Substitutions in a minibinder against ribosomal protein S18-alanine N-acetyltransferase

The target was ribosomal protein S18-alanine N-acetyltransferase from Gammaproteobacteria.

Target sequence: MSQPNDGVEPQLRAARAADLPILQVLEALFPGDRLSPRQLRHHLGNPHAVMRVIETDYTLAGYSLLLTRSGSHAGRLYSIAVAPAFRGQGLGKRLLDDVAAQARARGCRELRLEVREDNETAIRLYRNYGFSLLERRPSYYQDGTDALRFRLDIASG

Starting binder sequence: MELDLEELSKSLKEFVKKQVKRLGGEAESVRIYKVEKQEGAMEDTPVYLVSFYLKVKGKEKPFSSFAYKNEKGEFEFRFSPDSNFAKFIRELQ

The predicted pose of the binder on its target:
């Protein structure tokens, strides 16, 4: 039995300047080395940043931040988050599909990301989506936790 | 910036009543019982969590909405992610 349809299907859109305060609060709810409020403000004005939200019925369910650079064929998935109340509904995959589409539209041939080695939920999402482990960066985070670096080929998409 | 509780209350009630109507219901009452400044937002763009009771067709349940001002000085509202606001309204229709 599929999940009850208790609302309008969540929709993806570009983040707007008016979203900034709520994005800052939501980002603060997630553990680990997340974006600071100043970094979020910076990236909403950054022409190399693609920030997307997924929302329904005036509720932000999640967001993503993709960074690109002129002359690079690699997009960096810098942040992706789904609010806990919306987990288990496939929104992580929907955000990754959107990130890949945004990166392809900008000429990227691959996506790269870094994730804490102890973030089992995110690692599972990335592996199931098709990301491959590139390397482990020892003691990458301030608390001494290693980072795992992943890559996804999106050129044939 | 100092929060104007009268403006916030009026704006929230108007927003909630509009959303209830959009979803096919009618709000019998909206009663705010708590307003909390949220950590994580920058000082020049504070965010508040507003807790309120909503009564529709004789049933009353609590909900929460984030509230903050946009660049035009108007309140913006976003329901808390763990809210089932739309489900509550739809199930009563």

All structures of the complex were computed, and every outcome drawn from them is a prediction rather than a measurement.

1. Y68->A removed a tyrosine from the binder's third strand that had rested on target P21 and I22 and hydrogen-bonded to the backbone of target A18. With this substitution, predicted affinity fell, and the starting design remained the current lead. Alanine made no stable contact, and binder M42 lost its hold on target P37. A methyl group was probably too short to reach the target helix.

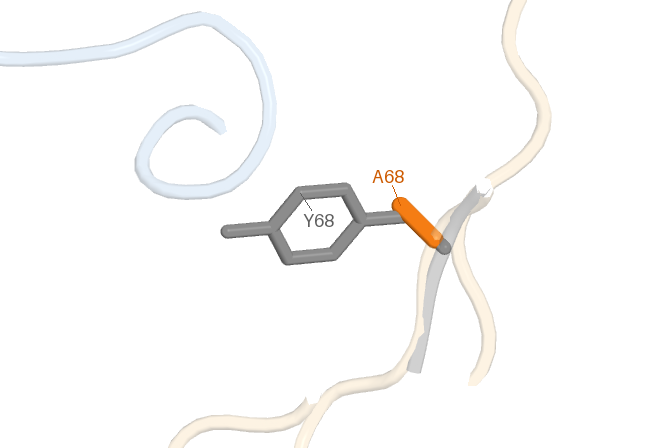
Y68->A, with the old binder overlaid on the new pose, the old side chain gray and the new one orange; target residues, blue in other close-ups, are too distant to appear. Each close-up shows one of several predicted models, with close polar atoms joined by dashes; the description keeps to bonds found in a majority of the models.

2. K87->R changed a lysine in the binder's second helix that had no lasting contact with the target. In the predictions, the variant roughly matched the current lead. Arginine found no steady partner either, which may explain why the conservative exchange mattered so little. Elsewhere, binder R22 formed a salt bridge with target D57, without evident benefit.

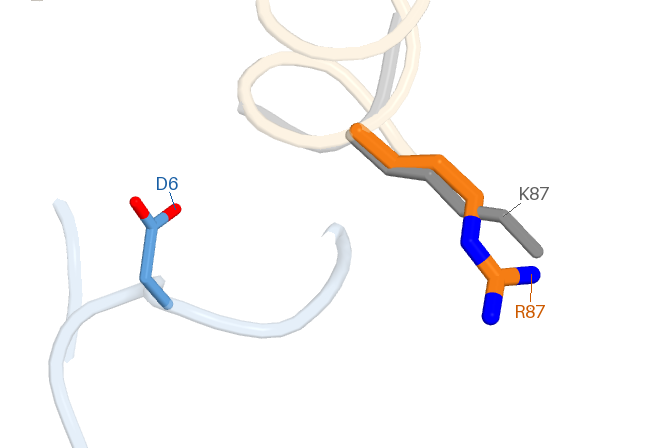
K87->R in the binder, shown with target D6.

3. R22->E reversed a charge in the binder's first helix, where arginine had only grazed target Y58. Against the current lead, modelled binding was far weaker. Glutamate held no stable contact, and the binder adopted a different pose. So light a contact hardly explained the loss, but repulsion from nearby target D57 was a plausible cause.

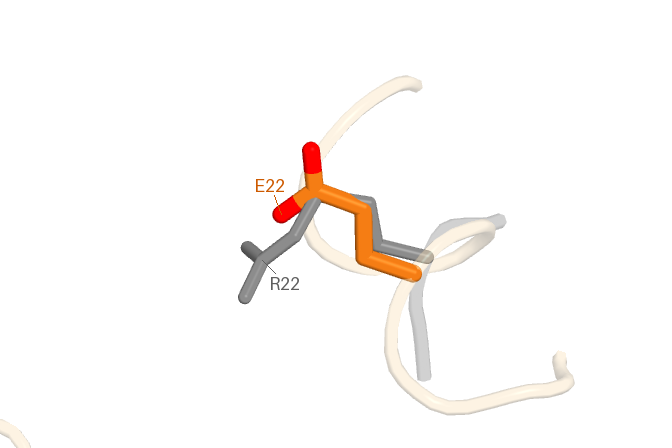
R22->E, with the old binder overlaid on the new pose and no target residue near enough to draw.

4. F77->M replaced a phenylalanine in the binder's fourth strand that just brushed target Y58. Predicted affinity stood far below that of the current lead. The variant could not be placed reliably on the target, so there were no new contacts to interpret. The ring may have supported the binder's own fold, holding neighboring R78 and F79 in position.

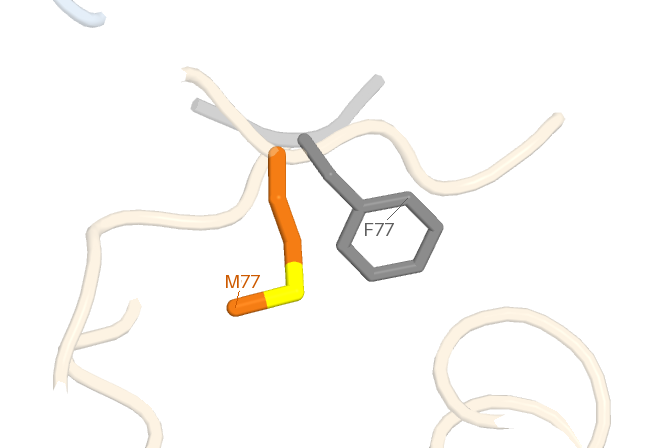
F77->M, with the variant overlaid on the earlier design's pose and no target residue within drawing range.

5. F79->W enlarged a residue of the binder's fourth strand that lay against target Y58 and paired with it through a backbone hydrogen bond. The modelled interface became neither clearly stronger nor weaker. Tryptophan kept both interactions and added a hydrogen bond to the backbone of target D57. Binder R22 gained a salt bridge to that aspartate, while binder R78 lost its bridge to target E55, so gains and losses may have cancelled.

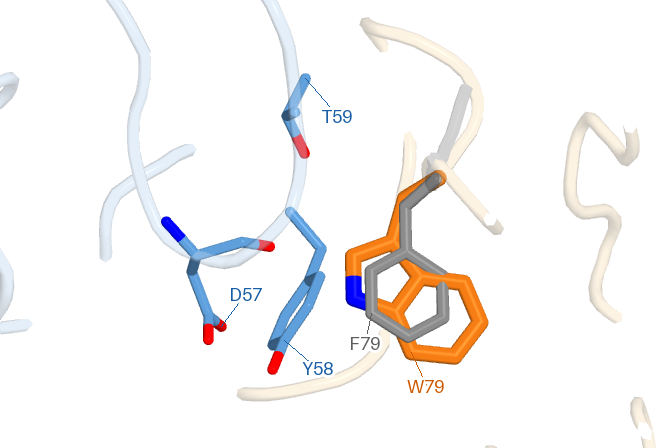
F79->W in the binder, beside target D57, Y58 and T59.

6. F66->E put a carboxylate in the binder's third strand, where phenylalanine had covered target I22 and V25. The substitution reduced predicted binding. Glutamate still touched target I22 but lay near the like charge of target D19. The pose shifted: binder M42 and D44 let go of target R41, while binder P81 and N84 gained contacts. Lost hydrophobic cover and charge repulsion probably both contributed.

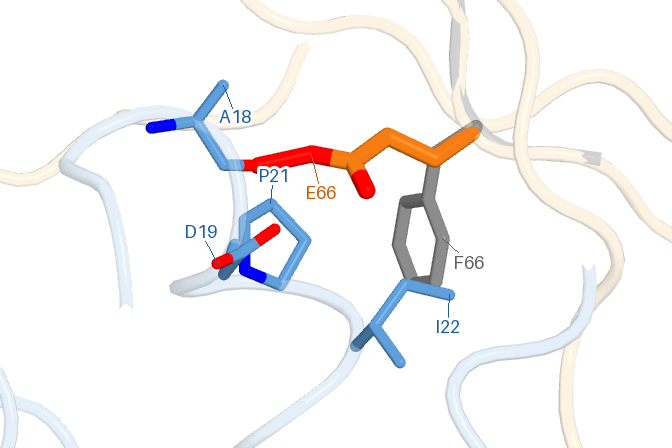
F66->E with target A18, D19, P21 and I22, the old binder overlaid on the new pose.

7. E39->Y changed a binder loop residue at the fringe of target V25 and A28. With tyrosine in place, predicted affinity held about steady. The ring only skimmed target V25, suggesting that this position was poorly placed to bury a larger side chain.

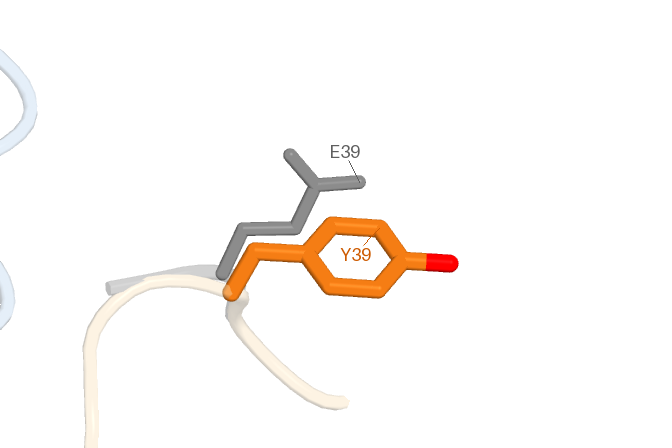
E39->Y in the binder, with no target residue close enough to show.

8. M42->P replaced a methionine in the same binder loop that had reached target Q24, P37, R38 and R41. The variant outperformed the current lead in the predictions and was carried forward. Proline settled against target A17 in a shifted pose. Binder D44 lost its salt bridge to target R41, binder V47 left target V25, and binder Y68 lost its hydrogen bond to target A18. These contacts did not explain the gain, though proline may have stiffened the loop in a useful shape.

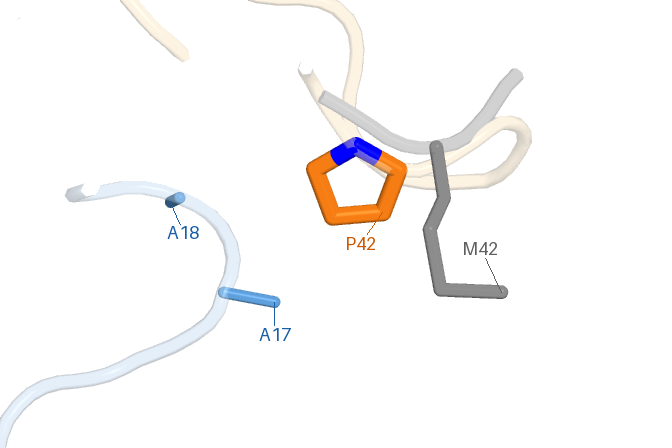
M42->P with target A17 and A18, the old binder overlaid on the new pose.

9. Y68->W enlarged the binder tyrosine, which in the new lead sat against target A18 and hydrogen-bonded to target R16. Compared with the current lead, computed binding was weaker. Tryptophan lay on target P21 and I22 instead, without the hydrogen bond. Together with the alanine result, this suggested that tyrosine's particular reach and hydroxyl suited the site better than either less or more bulk.

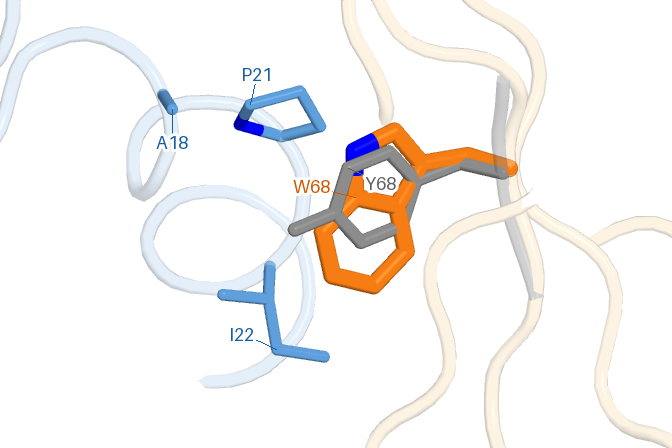
Y68->W with target A18, P21 and I22, the old binder overlaid on the new pose.

10. R22->F put an aromatic ring in place of the binder arginine, then in marginal contact with target D6 and Y58. Expected affinity ended up far below that of the current lead. Phenylalanine leaned on target D6 but could not complement its charge. Since both an acidic and a neutral replacement fared badly, positive charge near target D6 and D57 was probably what mattered.

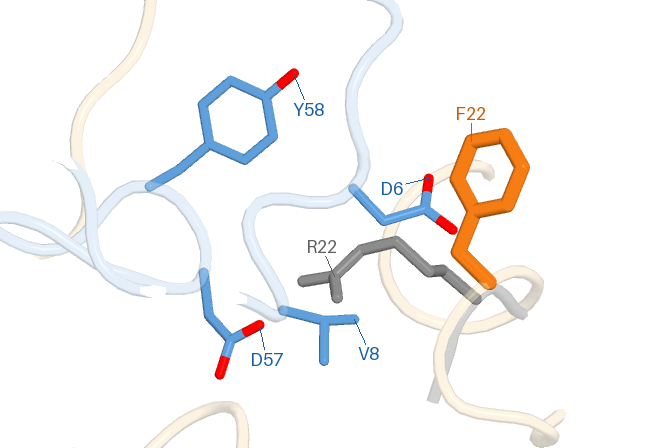
R22->F in the binder, with target D6, V8, D57 and Y58.

11. F66->V shortened the binder side chain that now spanned target P21, I22 and V25. The predicted interface became weaker. Of those residues, valine reached only I22, and a new contact between binder N84 and target F86 did not make up the difference. Hydrophobic character alone seemed insufficient without the breadth of the ring.

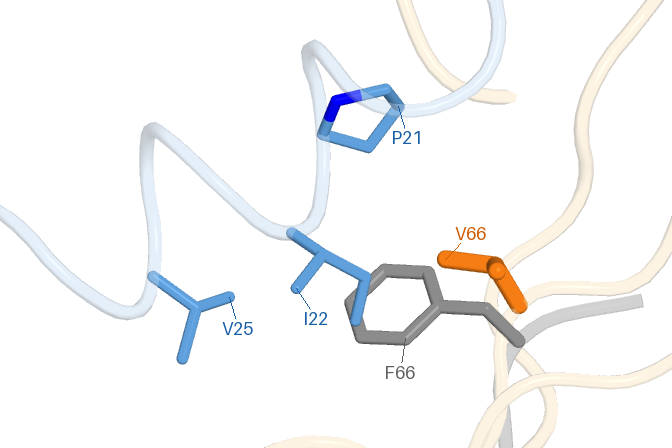
F66->V in the binder, facing target P21, I22 and V25.

12. A41->V added branching to a binder loop alanine that nestled against target P21. This sharply reduced modelled binding. Valine moved onto target Q24 and V25 as the pose shifted, and binder P81 lost target L26. Other contacts appeared, including the salt bridge from binder D44 to target R41, so the contacts alone did not account for the drop. The extra bulk may have pushed the loop out of its favored seat.

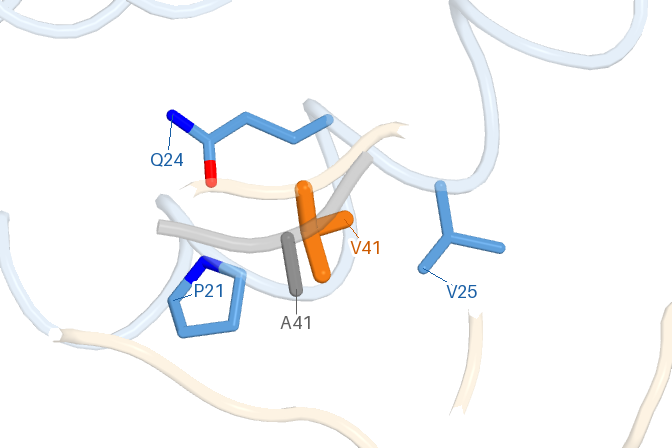
A41->V with target P21, Q24 and V25, the old binder overlaid on the new pose.

13. F79->S removed the ring from the binder residue that met target Y58 through both side chain and backbone. With serine there, predicted affinity fell steeply. The backbone hydrogen bond survived, but the side-chain contact moved to target T59. Given that tryptophan had been tolerated, the position appeared to need a large aromatic surface against target Y58 as well as the backbone pairing.

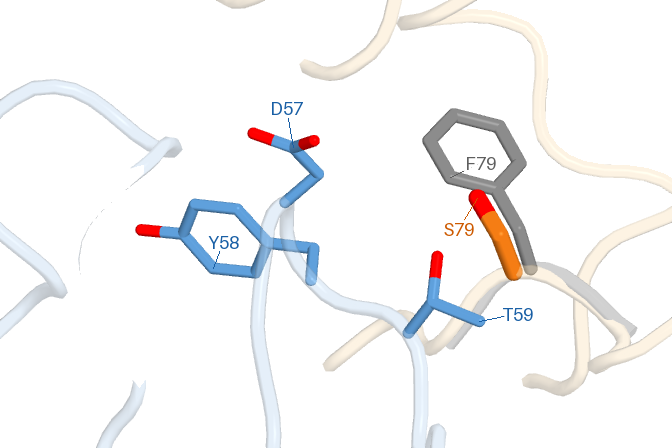
F79->S in the binder, beside target D57, Y58 and T59.

14. P81->V changed a binder loop proline that rested on target I22, V25 and L26. The variant's computed standing was about level with the current lead, and it was not kept. Valine contacted target L29, T59, A83 and F86 instead, apparently trading one largely nonpolar patch for another of similar value.

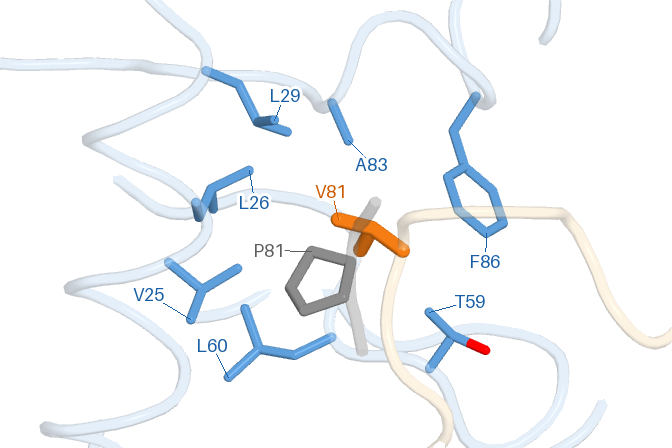
P81->V in the binder, among target V25, L26, L29, T59, L60, A83 and F86.

15. A41->S added a hydroxyl to the binder alanine lying against target P21. Relative to the current lead, predicted binding was weaker. Serine kept only a glancing contact with that proline, whose nonpolar ring was probably a poor partner for a hydroxyl. With valine also disfavored, the position seemed to call for a residue both small and nonpolar.

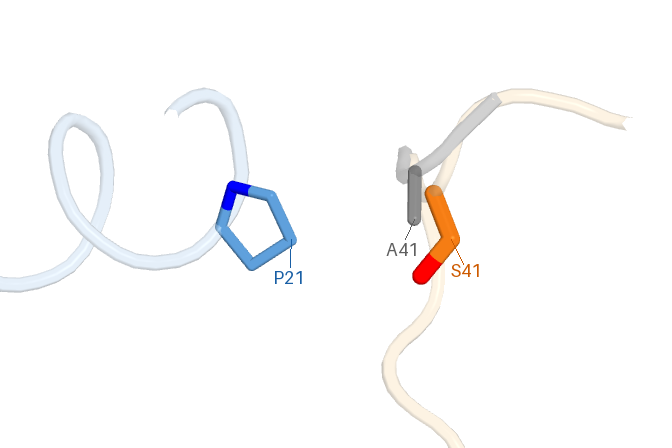
A41->S in the binder, next to target P21.

16. G40->I gave a side chain to a binder loop glycine that had scarcely reached target L20, Q24 and R41. Predicted affinity stood far above that of the current lead, and the variant took its place. Isoleucine fitted against target L20, P21, Q24 and P37, and its backbone hydrogen-bonded to target R41. Binder T45 also met target A18, while binder N84 touched target F86 and hydrogen-bonded to the backbone of target A85. Filling a mostly hydrophobic patch that glycine had left open was the likely reason.

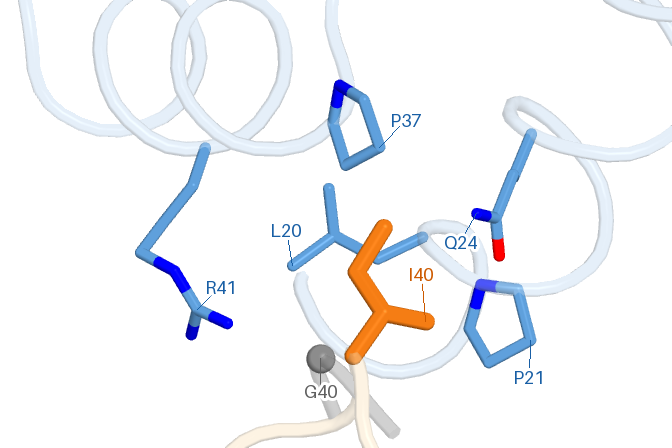
G40->I in the binder, with target L20, P21, Q24, P37 and R41.

17. R90->P replaced an arginine in the binder's second helix that formed a salt bridge with target D57. The computed interface became weaker. Proline had no steady target partner, and binder T45 slipped off target A18. The lost charge pair and proline's tendency to disrupt helices could each have contributed, and this variant did not separate them.

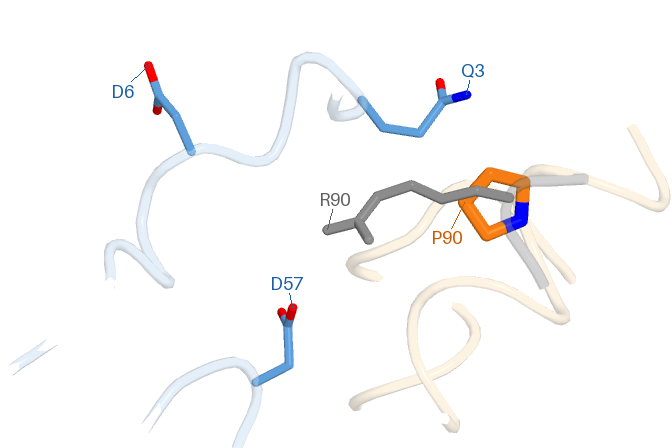
R90->P in the binder, with target Q3, D6 and D57.

18. F66->D put a short acidic side chain where the binder's ring covered target P21, I22 and V25. The substitution greatly reduced predicted binding. Aspartate retained only target I22, a residue that binder R78 and P81 both lost. New interactions, including a salt bridge from binder E76 to target R16 and backbone pairing of binder F79 with target L60, did not compensate. As with glutamate and valine, uncovering the hydrophobic helix face was the probable cost, here compounded by charge.

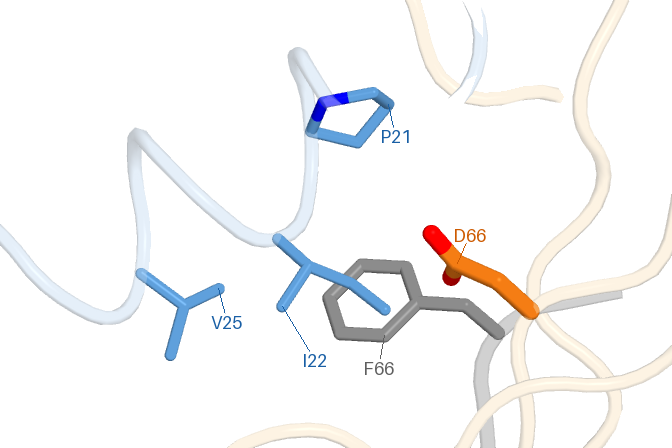
F66->D in the binder, facing target P21, I22 and V25.

The best design overall was variant 16, which carried M42->P and G40->I and was predicted to bind far better than the starting design, with a confidently modelled interface.

Final binder sequence: MELDLEELSKSLKEFVKKQVKRLGGEAESVRIYKVEKQEIAPEDTPVYLVSFYLKVKGKEKPFSSFAYKNEKGEFEFRFSPDSNFAKFIRELQ

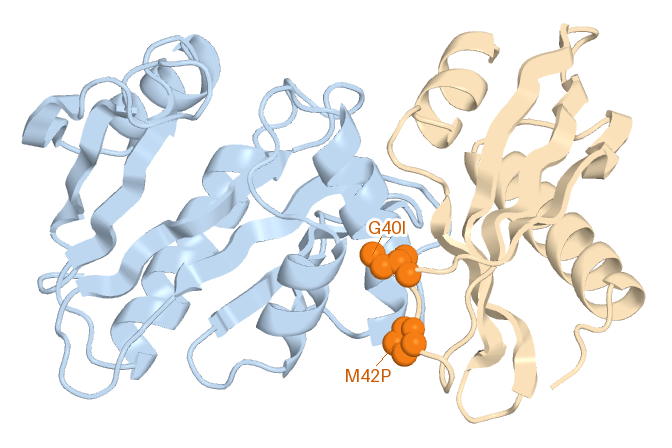
The whole final complex, with the target pale blue, the binder pale orange and the changed binder side chains, I40 and P42, as orange spheres.

The predictions favored a binder that covered the nonpolar face of the target helix running from A17 to L26. That meant a broad aromatic ring at binder position 66 over target P21, I22 and V25, and tyrosine at binder position 68 beside target A18. Both gains came from one binder loop, which did best with a branched hydrophobic side chain at 40, alanine at 41 and proline at 42. Binder positions 39, 81 and 87 tolerated the one substitution tried at each, without benefit.

Around target D57 and Y58, the models favored an aromatic residue at binder position 79 with its backbone paired to the target, and arginines at binder positions 22 and 90, both of which bridged to target D57 in the final complex. They also favored keeping binder F77, which, like R22, mattered far more than its faint initial contact suggested. The changes they disfavored in the binder were acids at 22 or 66, a ring at 22, smaller side chains at 66, 68 or 79, tryptophan at 68, added bulk or polarity at 41, and proline in the helix at 90.